# A nanobody on the strands of an SRPBCC protein

Our starting design is a nanobody that rests its three CDR loops against the strands of its target, an SRPBCC family protein from Undibacterium.

The target: MSSTEKAMQRQLIEAETNYVLKAPCSRVFAYLSNPANDKIWQGSCVDAQLHAPQPAAGAEYSIKFSFLGRKMDFRARILEVQPESSYAFEVLDGPFYYKGQYRFEADGQHTRIHWHFAAEPGKFFGILPASILRKVLVSQIEKDFITLDRLLAA

The starting nanobody: DVQLVESGGGLVQPGGSLRLSCAASGRTFSLYAMGWFRQAPGKEREFVVAINWLGTTYDAVSLEGRFTISRDNAKNTVYLQINSLRPEDTAVYYCASSSSIRSRDVRSADEYDYWGQGTLVTVSS

Modelled complex:
Amino acid sequence: MSSTEKAMQRQLIEAETNYVLKAPCSRVFAYLSNPANDKIWQGSCVDAQLHAPQPAAGAEYSIKFSFLGRKMDFRARILEVQPESSYAFEVLDGPFYYKGQYRFEADGQHTRIHWHFAAEPGKFFGILPASILRKVLVSQIEKDFITLDRLLAA
Amino acid sequence: DVQLVESGGGLVQPGGSLRLSCAASGRTFSLYAMGWFRQAPGKEREFVVAINWLGTTYDAVSLEGRFTISRDNAKNTVYLQINSLRPEDTAVYYCASSSSIRSRDVRSADEYDYWGQGTLVTVSS
């Protein structure tokens, strides 16, 4: 396998962004750290189901996405739940591996979120360049944060 | 190309301390597990400490907490603090990193695909 083919199979997609939600940190954290809610606020998420009584480190969940015309089914695990501070997750099984983390900081009655996401999709999205995939991911999550902000404003 | 370069080794007295550094280059390492291993003369390479992408640390129980790993993602650098040094800590210390952002067993040498050339720590007897 050539160096170029090897690099494409190990293509890393890393994306991150910051956003300020107009709801208190406790409320944002409680809603966002439950992956069953992802189908409500994430536009590419078509289904999500938590396989535990509560979201906690080690809890598994099923999640289904439709993104760039591709449907994807994953089984995932929560890695970290630090109240009002950090929520992290990773794939256990699915078309490719990904992981991510949300970090939370209270900003008065608002919440500052840092989203950090990484995936190794290989050839799943064909020859689409990593820079394009990253931009589409950031655009999508920023739209999702707008939706979440609206949902939590009530 | 990915490169890992250890530094900070040298000759120390028993009971002393050393801080080793591992400068990583060729990519950003914040998403990858990083580890320290060592190899004493005539012995197999053994696990010392590791740190995952979330900052969780793992150490060899036999080393009694004398070895502490930390990382500075802004500088793409990993550190090993060695305290209460003993003659049996004399070894070449290696920094290591995986080629995948997925980590399955950070204590295993098989997890790691990139290795530095090592830095020698000698504890006088």

Every structure and binding effect here is computed by a prediction model, and none is measured in a laboratory. Numbering runs sequentially along each chain, without an antibody scheme.

In CDR1, the binder's Leu31 lies against target Leu12, Glu14, Lys99, His116 and Ala118. In CDR2, Trp53 and Leu54 share a patch around target Leu79 and Gln101. In CDR3, Ile101 settles among target Leu12, Tyr97, Lys99 and Ala118 through Glu120, while Arg102 reaches the target backbone at Val91 and Leu92. Each variant is made from the best design so far, which we call the parent.

## The CDR1 loop

We begin with S30R, at a serine that only grazes target Glu14. Predicted binding is improved. The arginine forms salt bridges with target Glu14 and Glu16 and leans on His116. A long, positive side chain seems to suit this acidic spot, even though binder Leu31 loses its packing against target Lys99, and binder Trp53 against target Leu79. This becomes the parent.

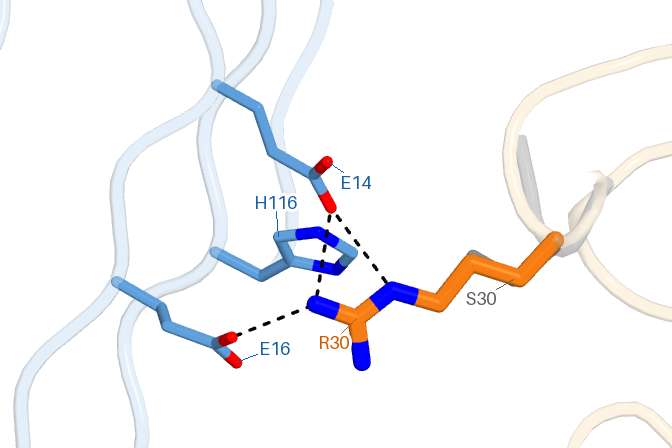
S30R, with the old side chain in gray, the new one in orange, and target Glu14, Glu16 and His116 in blue. These views use one predicted model apiece and draw its polar contacts as dashes; the discussion ignores those that don't recur across predictions.

Next is Y32H, where the tyrosine makes only glancing contact with target Leu12. The variant is expected to be a much weaker binder. Histidine finds no lasting partner, and binder Arg30 loses its salt bridge to target Glu16. The tyrosine may help position the loop in this parent.

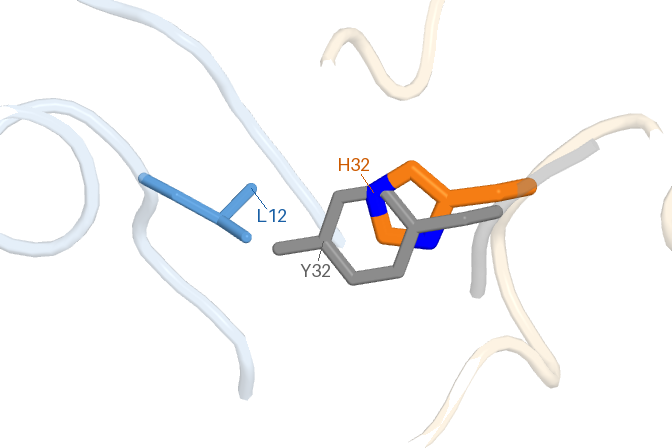
Y32H beside target Leu12.

Y32S replaces the same ring, at the edge of target Leu12, with a small polar group. It comes out far behind in the prediction. Serine has no stable contact, binder Arg30 loses its bridge to target Glu14, and binder Arg102 its hydrogen bond to target Leu92. Again the cost looks indirect.

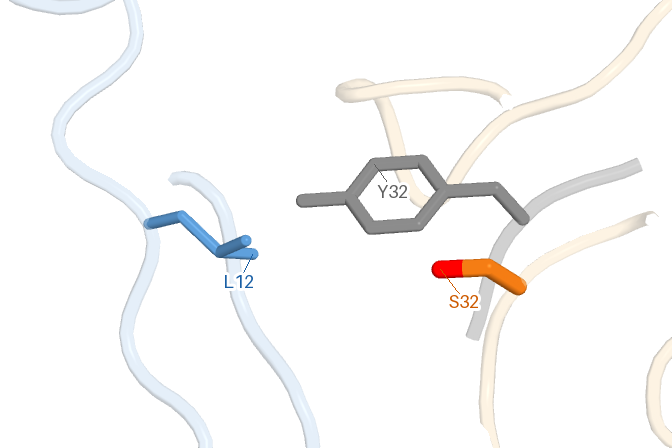
Y32S beside target Leu12.

## Across the three loops

Now consider L31M+S99G+S103V. The leucine touches target Leu12, Glu14 and Ala118, with a backbone hydrogen bond to Lys99. Binder Ser99 brushes target Lys6, Arg10 and Glu120, and binder Ser103 has no steady partner. The combination outperforms the parent in silico, and we carry all three mutations forward.

The methionine keeps the backbone bond and lies against target Glu14, Lys99, Phe117 and Ala118, while the glycine hardly touches the target and the valine makes no lasting contact. Binder Tyr32 and Trp53 now rest on target Leu12 and Leu79 respectively, and binder Arg30 gains a hydrogen bond to target His116. Flexible methionine may fit this surface better, but we cannot credit any one mutation.

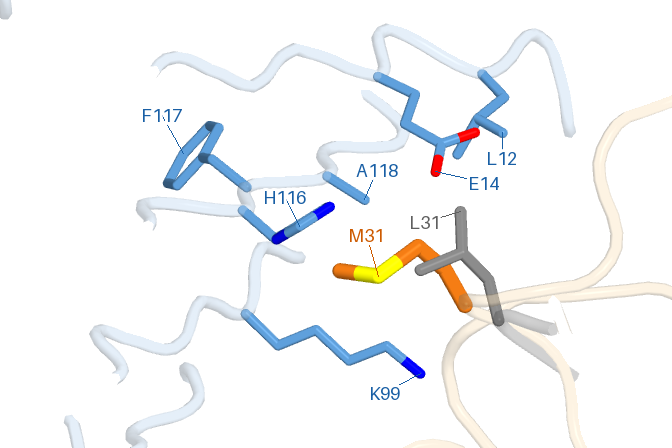
L31M among target Leu12, Glu14, Lys99, His116, Phe117 and Ala118.

T28V+L54A+R102A alters every loop. The threonine rests on target Glu14, the leucine on Leu79, Ala88 and Gln101, and the arginine on Tyr97 while bonding to the Leu92 backbone. Predicted binding is sharply reduced. The nanobody cannot be placed with confidence, so there are no new contacts to read. Trimming two large contact residues is a plausible cause.

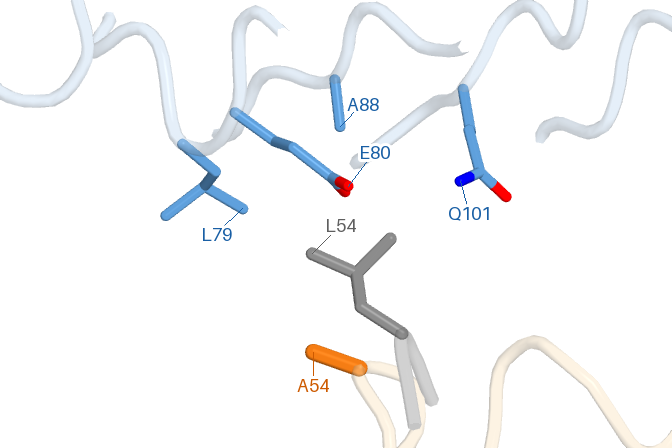
L54A with target Leu79, Glu80, Ala88 and Gln101.

Take R30Y+I101Q+D113W. In this parent, the arginine hydrogen-bonds to target Gln101 and His116, close to the like charge of target Arg103. The isoleucine fills the patch around target Tyr97 and Ala118, and the aspartate forms a salt bridge with target Arg10. The variant underperforms by a wide margin in silico.

The nanobody shifts. Its new tyrosine only skims target Gln101, the glutamine skims Glu120, and the tryptophan lands on Leu12. Losing both hydrophobic packing and a charge pair probably hurts, though their shares are unknown.

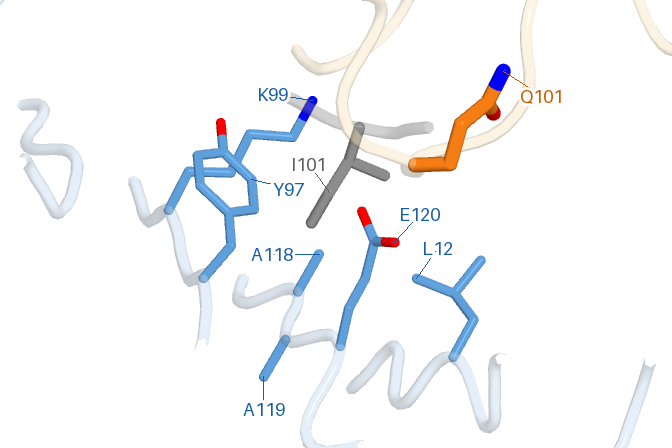
I101Q with target Leu12, Tyr97, Lys99, Ala118, Ala119 and Glu120.

Y32T changes a tyrosine that now sits against target Leu12. This mutation is predicted to impair binding. Threonine has no steady contact, perhaps because it is too short. Binder Met31 picks up target His116, and binder Asp110 makes a backbone hydrogen bond to target Lys6, apparently without compensating.

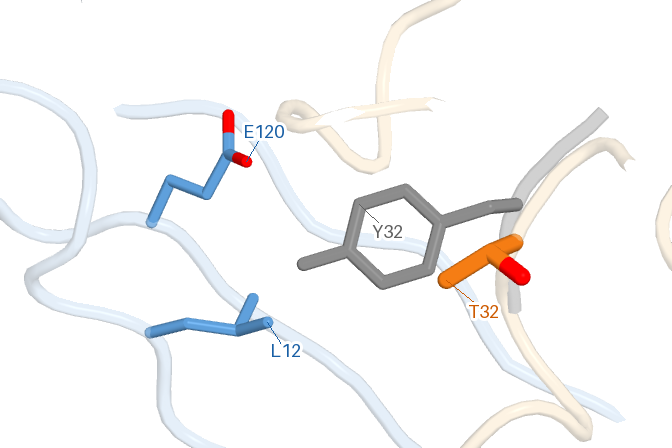
Y32T near target Leu12 and Glu120.

In CDR2, W53N replaces a tryptophan that spans target Leu79, Lys99, Gly100 and Gln101. The variant is expected to be a weaker binder. Asparagine hydrogen-bonds to target Lys99, while binder Met31 loses its backbone bond to that lysine and exchanges target Phe117 for His116. A small amide probably cannot replace a broad ring lying across the strands.

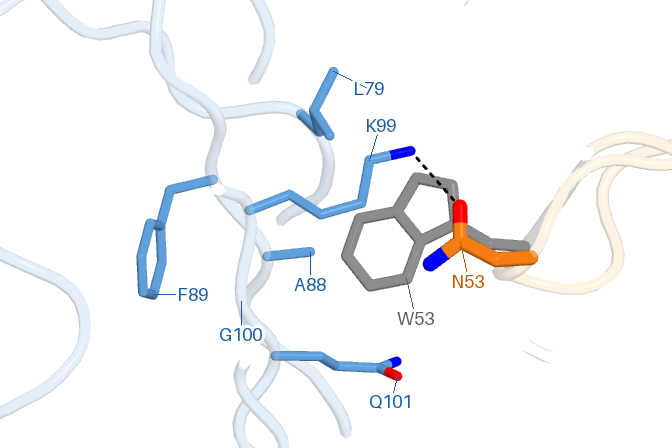
W53N with target Leu79, Ala88, Phe89, Lys99, Gly100 and Gln101.

Then comes R30L+L54R+G99A. The original arginine bonds to target Gln101 and His116, the leucine covers Leu79, Ala88 and Gln101, and the glycine grazes Arg10 and Glu120. This set comes out behind in the prediction. Binder Leu30 rests on target His116, binder Arg54 forms a salt bridge with target Glu80, and binder Ala99 meets target Arg10. The new charge pair may not repay the lost packing and hydrogen bonds.

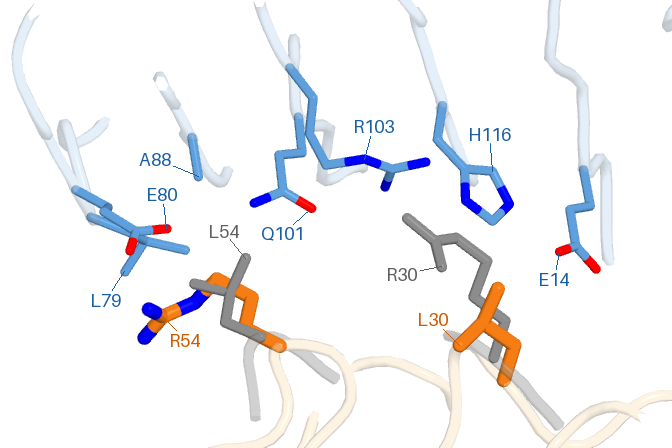
R30L and L54R with target residues including Leu79, Glu80, Gln101 and His116.

L54V changes only the leucine that covers target Leu79, Ala88 and Gln101. Predicted binding is reduced. Valine touches just Leu79 of that group. It is still hydrophobic but a carbon shorter, which suggests that reach matters here.

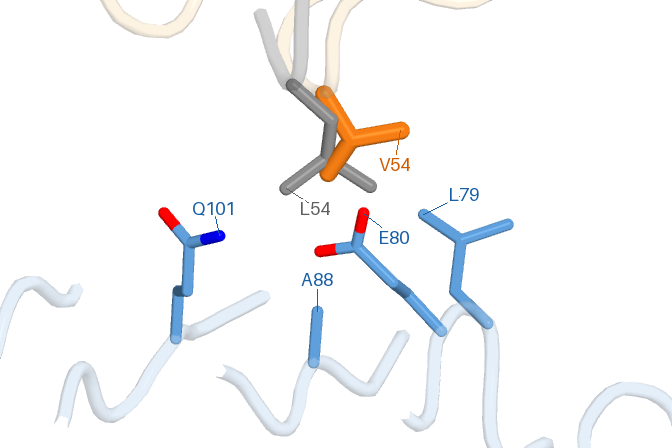
L54V with target Leu79, Glu80, Ala88 and Gln101.

T28S+Y32K+D113G replaces the threonine on target Glu14, the tyrosine on Leu12 and the aspartate paired with Arg10. Predicted binding is essentially unchanged, and we keep the parent. Serine hydrogen-bonds to target Glu14, while neither lysine nor glycine holds a contact. That bond may offset the losses, but the contacts do not really explain why removing the tyrosine is tolerated here and costly elsewhere.

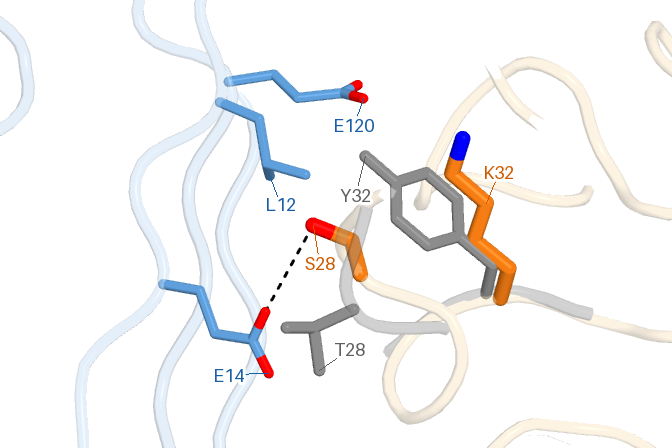
T28S and Y32K with target Leu12, Glu14 and Glu120.

## CDR3 around target Tyr97

With R102Y we turn to the arginine that lies on target Tyr97 and hydrogen-bonds to the Leu92 backbone. The variant underperforms in silico. Tyrosine keeps the packing but lacks the bond, which is the likely cost, even though binder Tyr32 gains packing and a hydrogen bond at target Glu14.

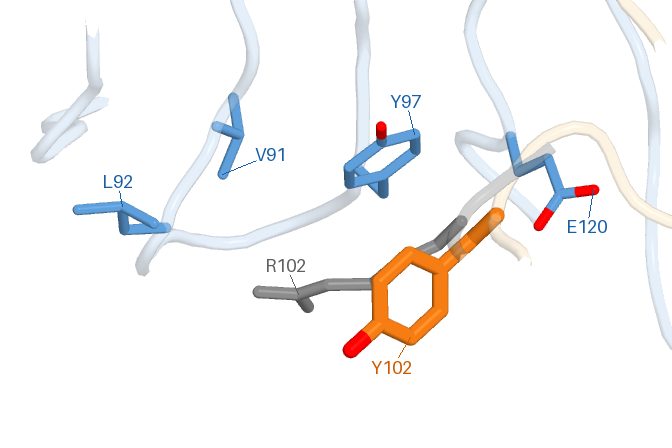
R102Y with target Val91, Leu92, Tyr97 and Glu120.

Next door is I101E. The isoleucine contacts target Leu12, Tyr97, Lys99, Ala118, Ala119 and Glu120, and its backbone bonds to Lys99 and Glu120. The mutation is predicted to impair binding severely. The nanobody moves, and the glutamate pairs with target Arg10 instead, while CDR1 picks up new contacts. A carboxylate is probably unwelcome in a largely nonpolar patch beside target Glu120, consistent with the shift in the earlier glutamine variant.

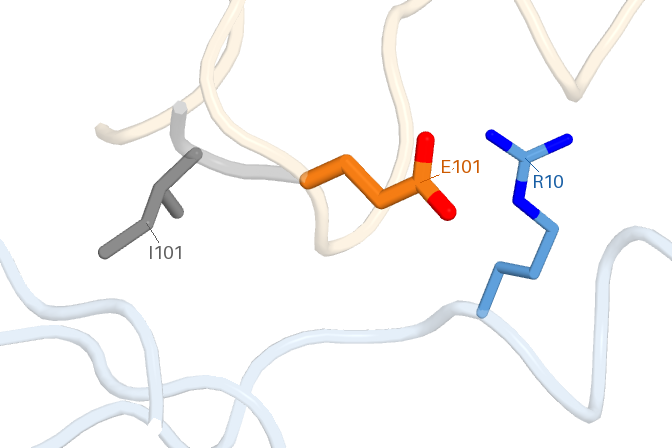
I101E with target Arg10, the old binder laid onto the new pose.

R102G removes the side chain that reaches target Tyr97 and Leu92. Predicted binding is greatly reduced. No reliable placement emerges for the nanobody. Beyond giving up those contacts, glycine may make the loop too flexible.

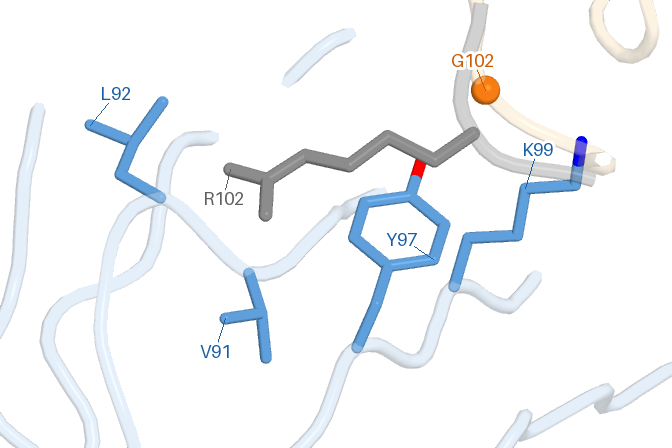
R102G laid onto the parent's pose, with target Val91, Leu92, Tyr97 and Lys99.

R102M swaps that arginine, on target Tyr97 and Leu92, for a long, uncharged chain. This variant is expected to be a far weaker binder. Methionine still lies on target Tyr97, but its side chain cannot donate a hydrogen bond. Binder Ile101 also loses target Leu12, so the disturbance may spread along the loop.

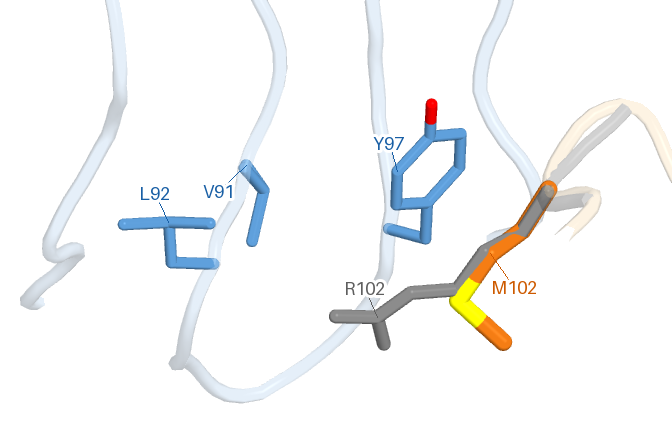
R102M with target Val91, Leu92 and Tyr97.

R102S puts a short hydroxyl side chain in place of the same link to target Tyr97 and Leu92. It comes out behind in the prediction. Serine touches target Tyr97 without making the backbone bond, and binder Thr28 gains a hydrogen bond to target Glu14. The missing backbone bond plausibly contributes throughout this series, though it does not explain why serine and tyrosine cost less than methionine.

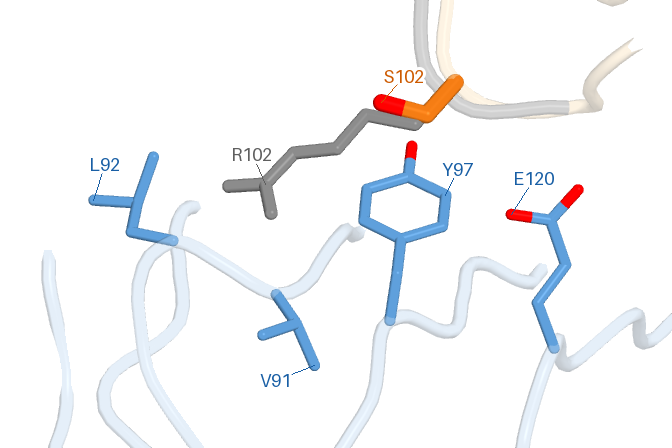
R102S with target Val91, Leu92, Tyr97 and Glu120.

## CDR1 around target Glu14 and His116

R30S restores the starting residue, removing an arginine that bonds to target Gln101 and His116 near target Arg103. The variant comes out ahead in the prediction and becomes the parent. Binder Ser30 and Thr28 both hydrogen-bond to target Glu14, and binder Met31 gains target His116.

How can both directions be favored? When it first appears, the arginine pairs with target glutamates. After the triple mutation, it sits near a positive charge instead. Removing it probably relieves that repulsion and lets the loop settle, so a residue's value can depend on its neighbors.

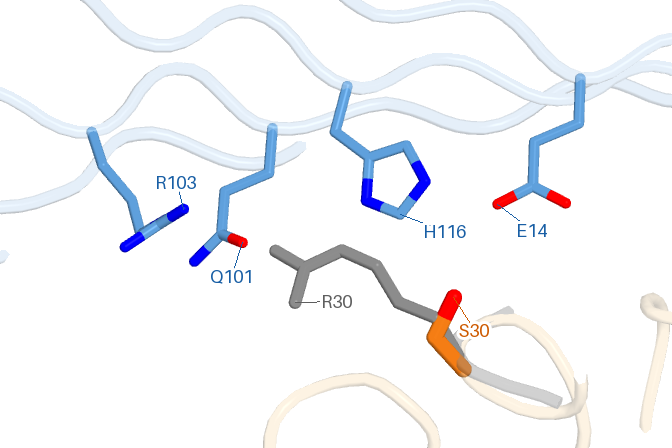
R30S with target Glu14, Gln101, Arg103 and His116.

M31I changes the methionine lying across target Glu14, Lys99, His116, Phe117 and Ala118. Predicted binding is reduced. Isoleucine keeps the backbone bond to target Lys99 but packs only against Leu12, Glu14 and Ala118. Binder Thr28 and Ser30 lose their bonds to target Glu14, and binder Tyr32 leaves target Leu12. Branching close to the backbone may displace the surrounding loop.

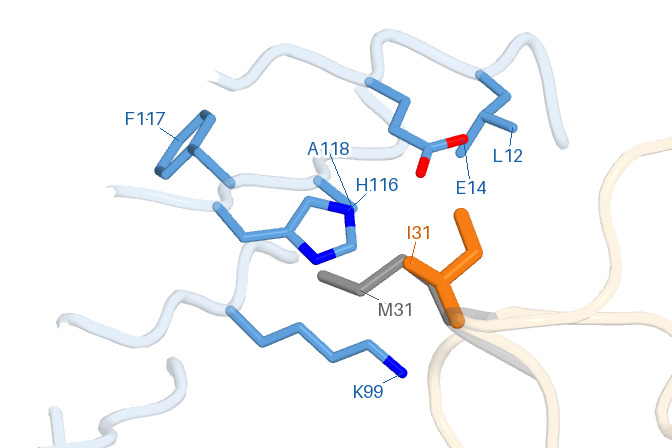
M31I among target Leu12, Glu14, Lys99, His116, Phe117 and Ala118.

## The whole interface

The best design overall is the one produced by R30S, which differs from the start by L31M+S99G+S103V. Its interface is modelled with confidence, and it is expected to be a much stronger binder than the starting nanobody.

Its sequence: DVQLVESGGGLVQPGGSLRLSCAASGRTFSMYAMGWFRQAPGKEREFVVAINWLGTTYDAVSLEGRFTISRDNAKNTVYLQINSLRPEDTAVYYCASSGSIRVRDVRSADEYDYWGQGTLVTVSS

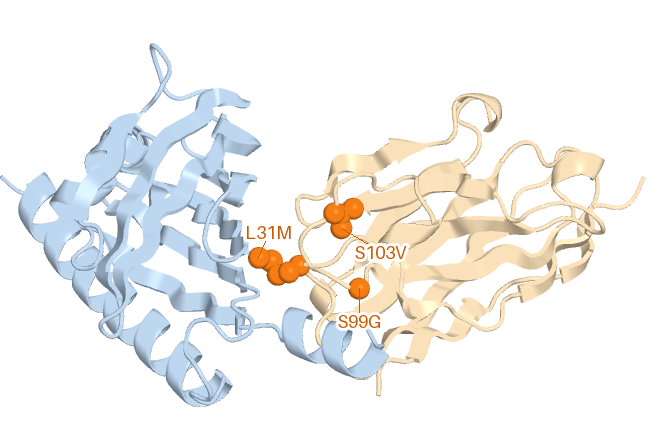
The final complex, with the target in pale blue, the binder in pale orange and the side chains that differ from the start as orange spheres.

So what does this target want? The predictions favor hydrophobic side chains spread over its strands: a flexible methionine at binder position 31, a broad tryptophan at 53, a leucine's reach at 54 and an isoleucine at 101. Around them, they favor binder Arg102, which both lies on target Tyr97 and bonds to the Leu92 backbone. Alongside the methionine, small hydroxyl residues at binder positions 28 and 30 suit target Glu14. Binder Tyr32 and Asp113 are sensible to keep, although one combination does without both.

The predictions argue against shrinking the CDR2 contact residues, putting a polar or charged group at binder position 101, replacing the arginine at 102, or using isoleucine at 31. They also disfavor a positive charge at binder position 30 when it sits near target Arg103, and a new salt bridge that comes at the price of established packing.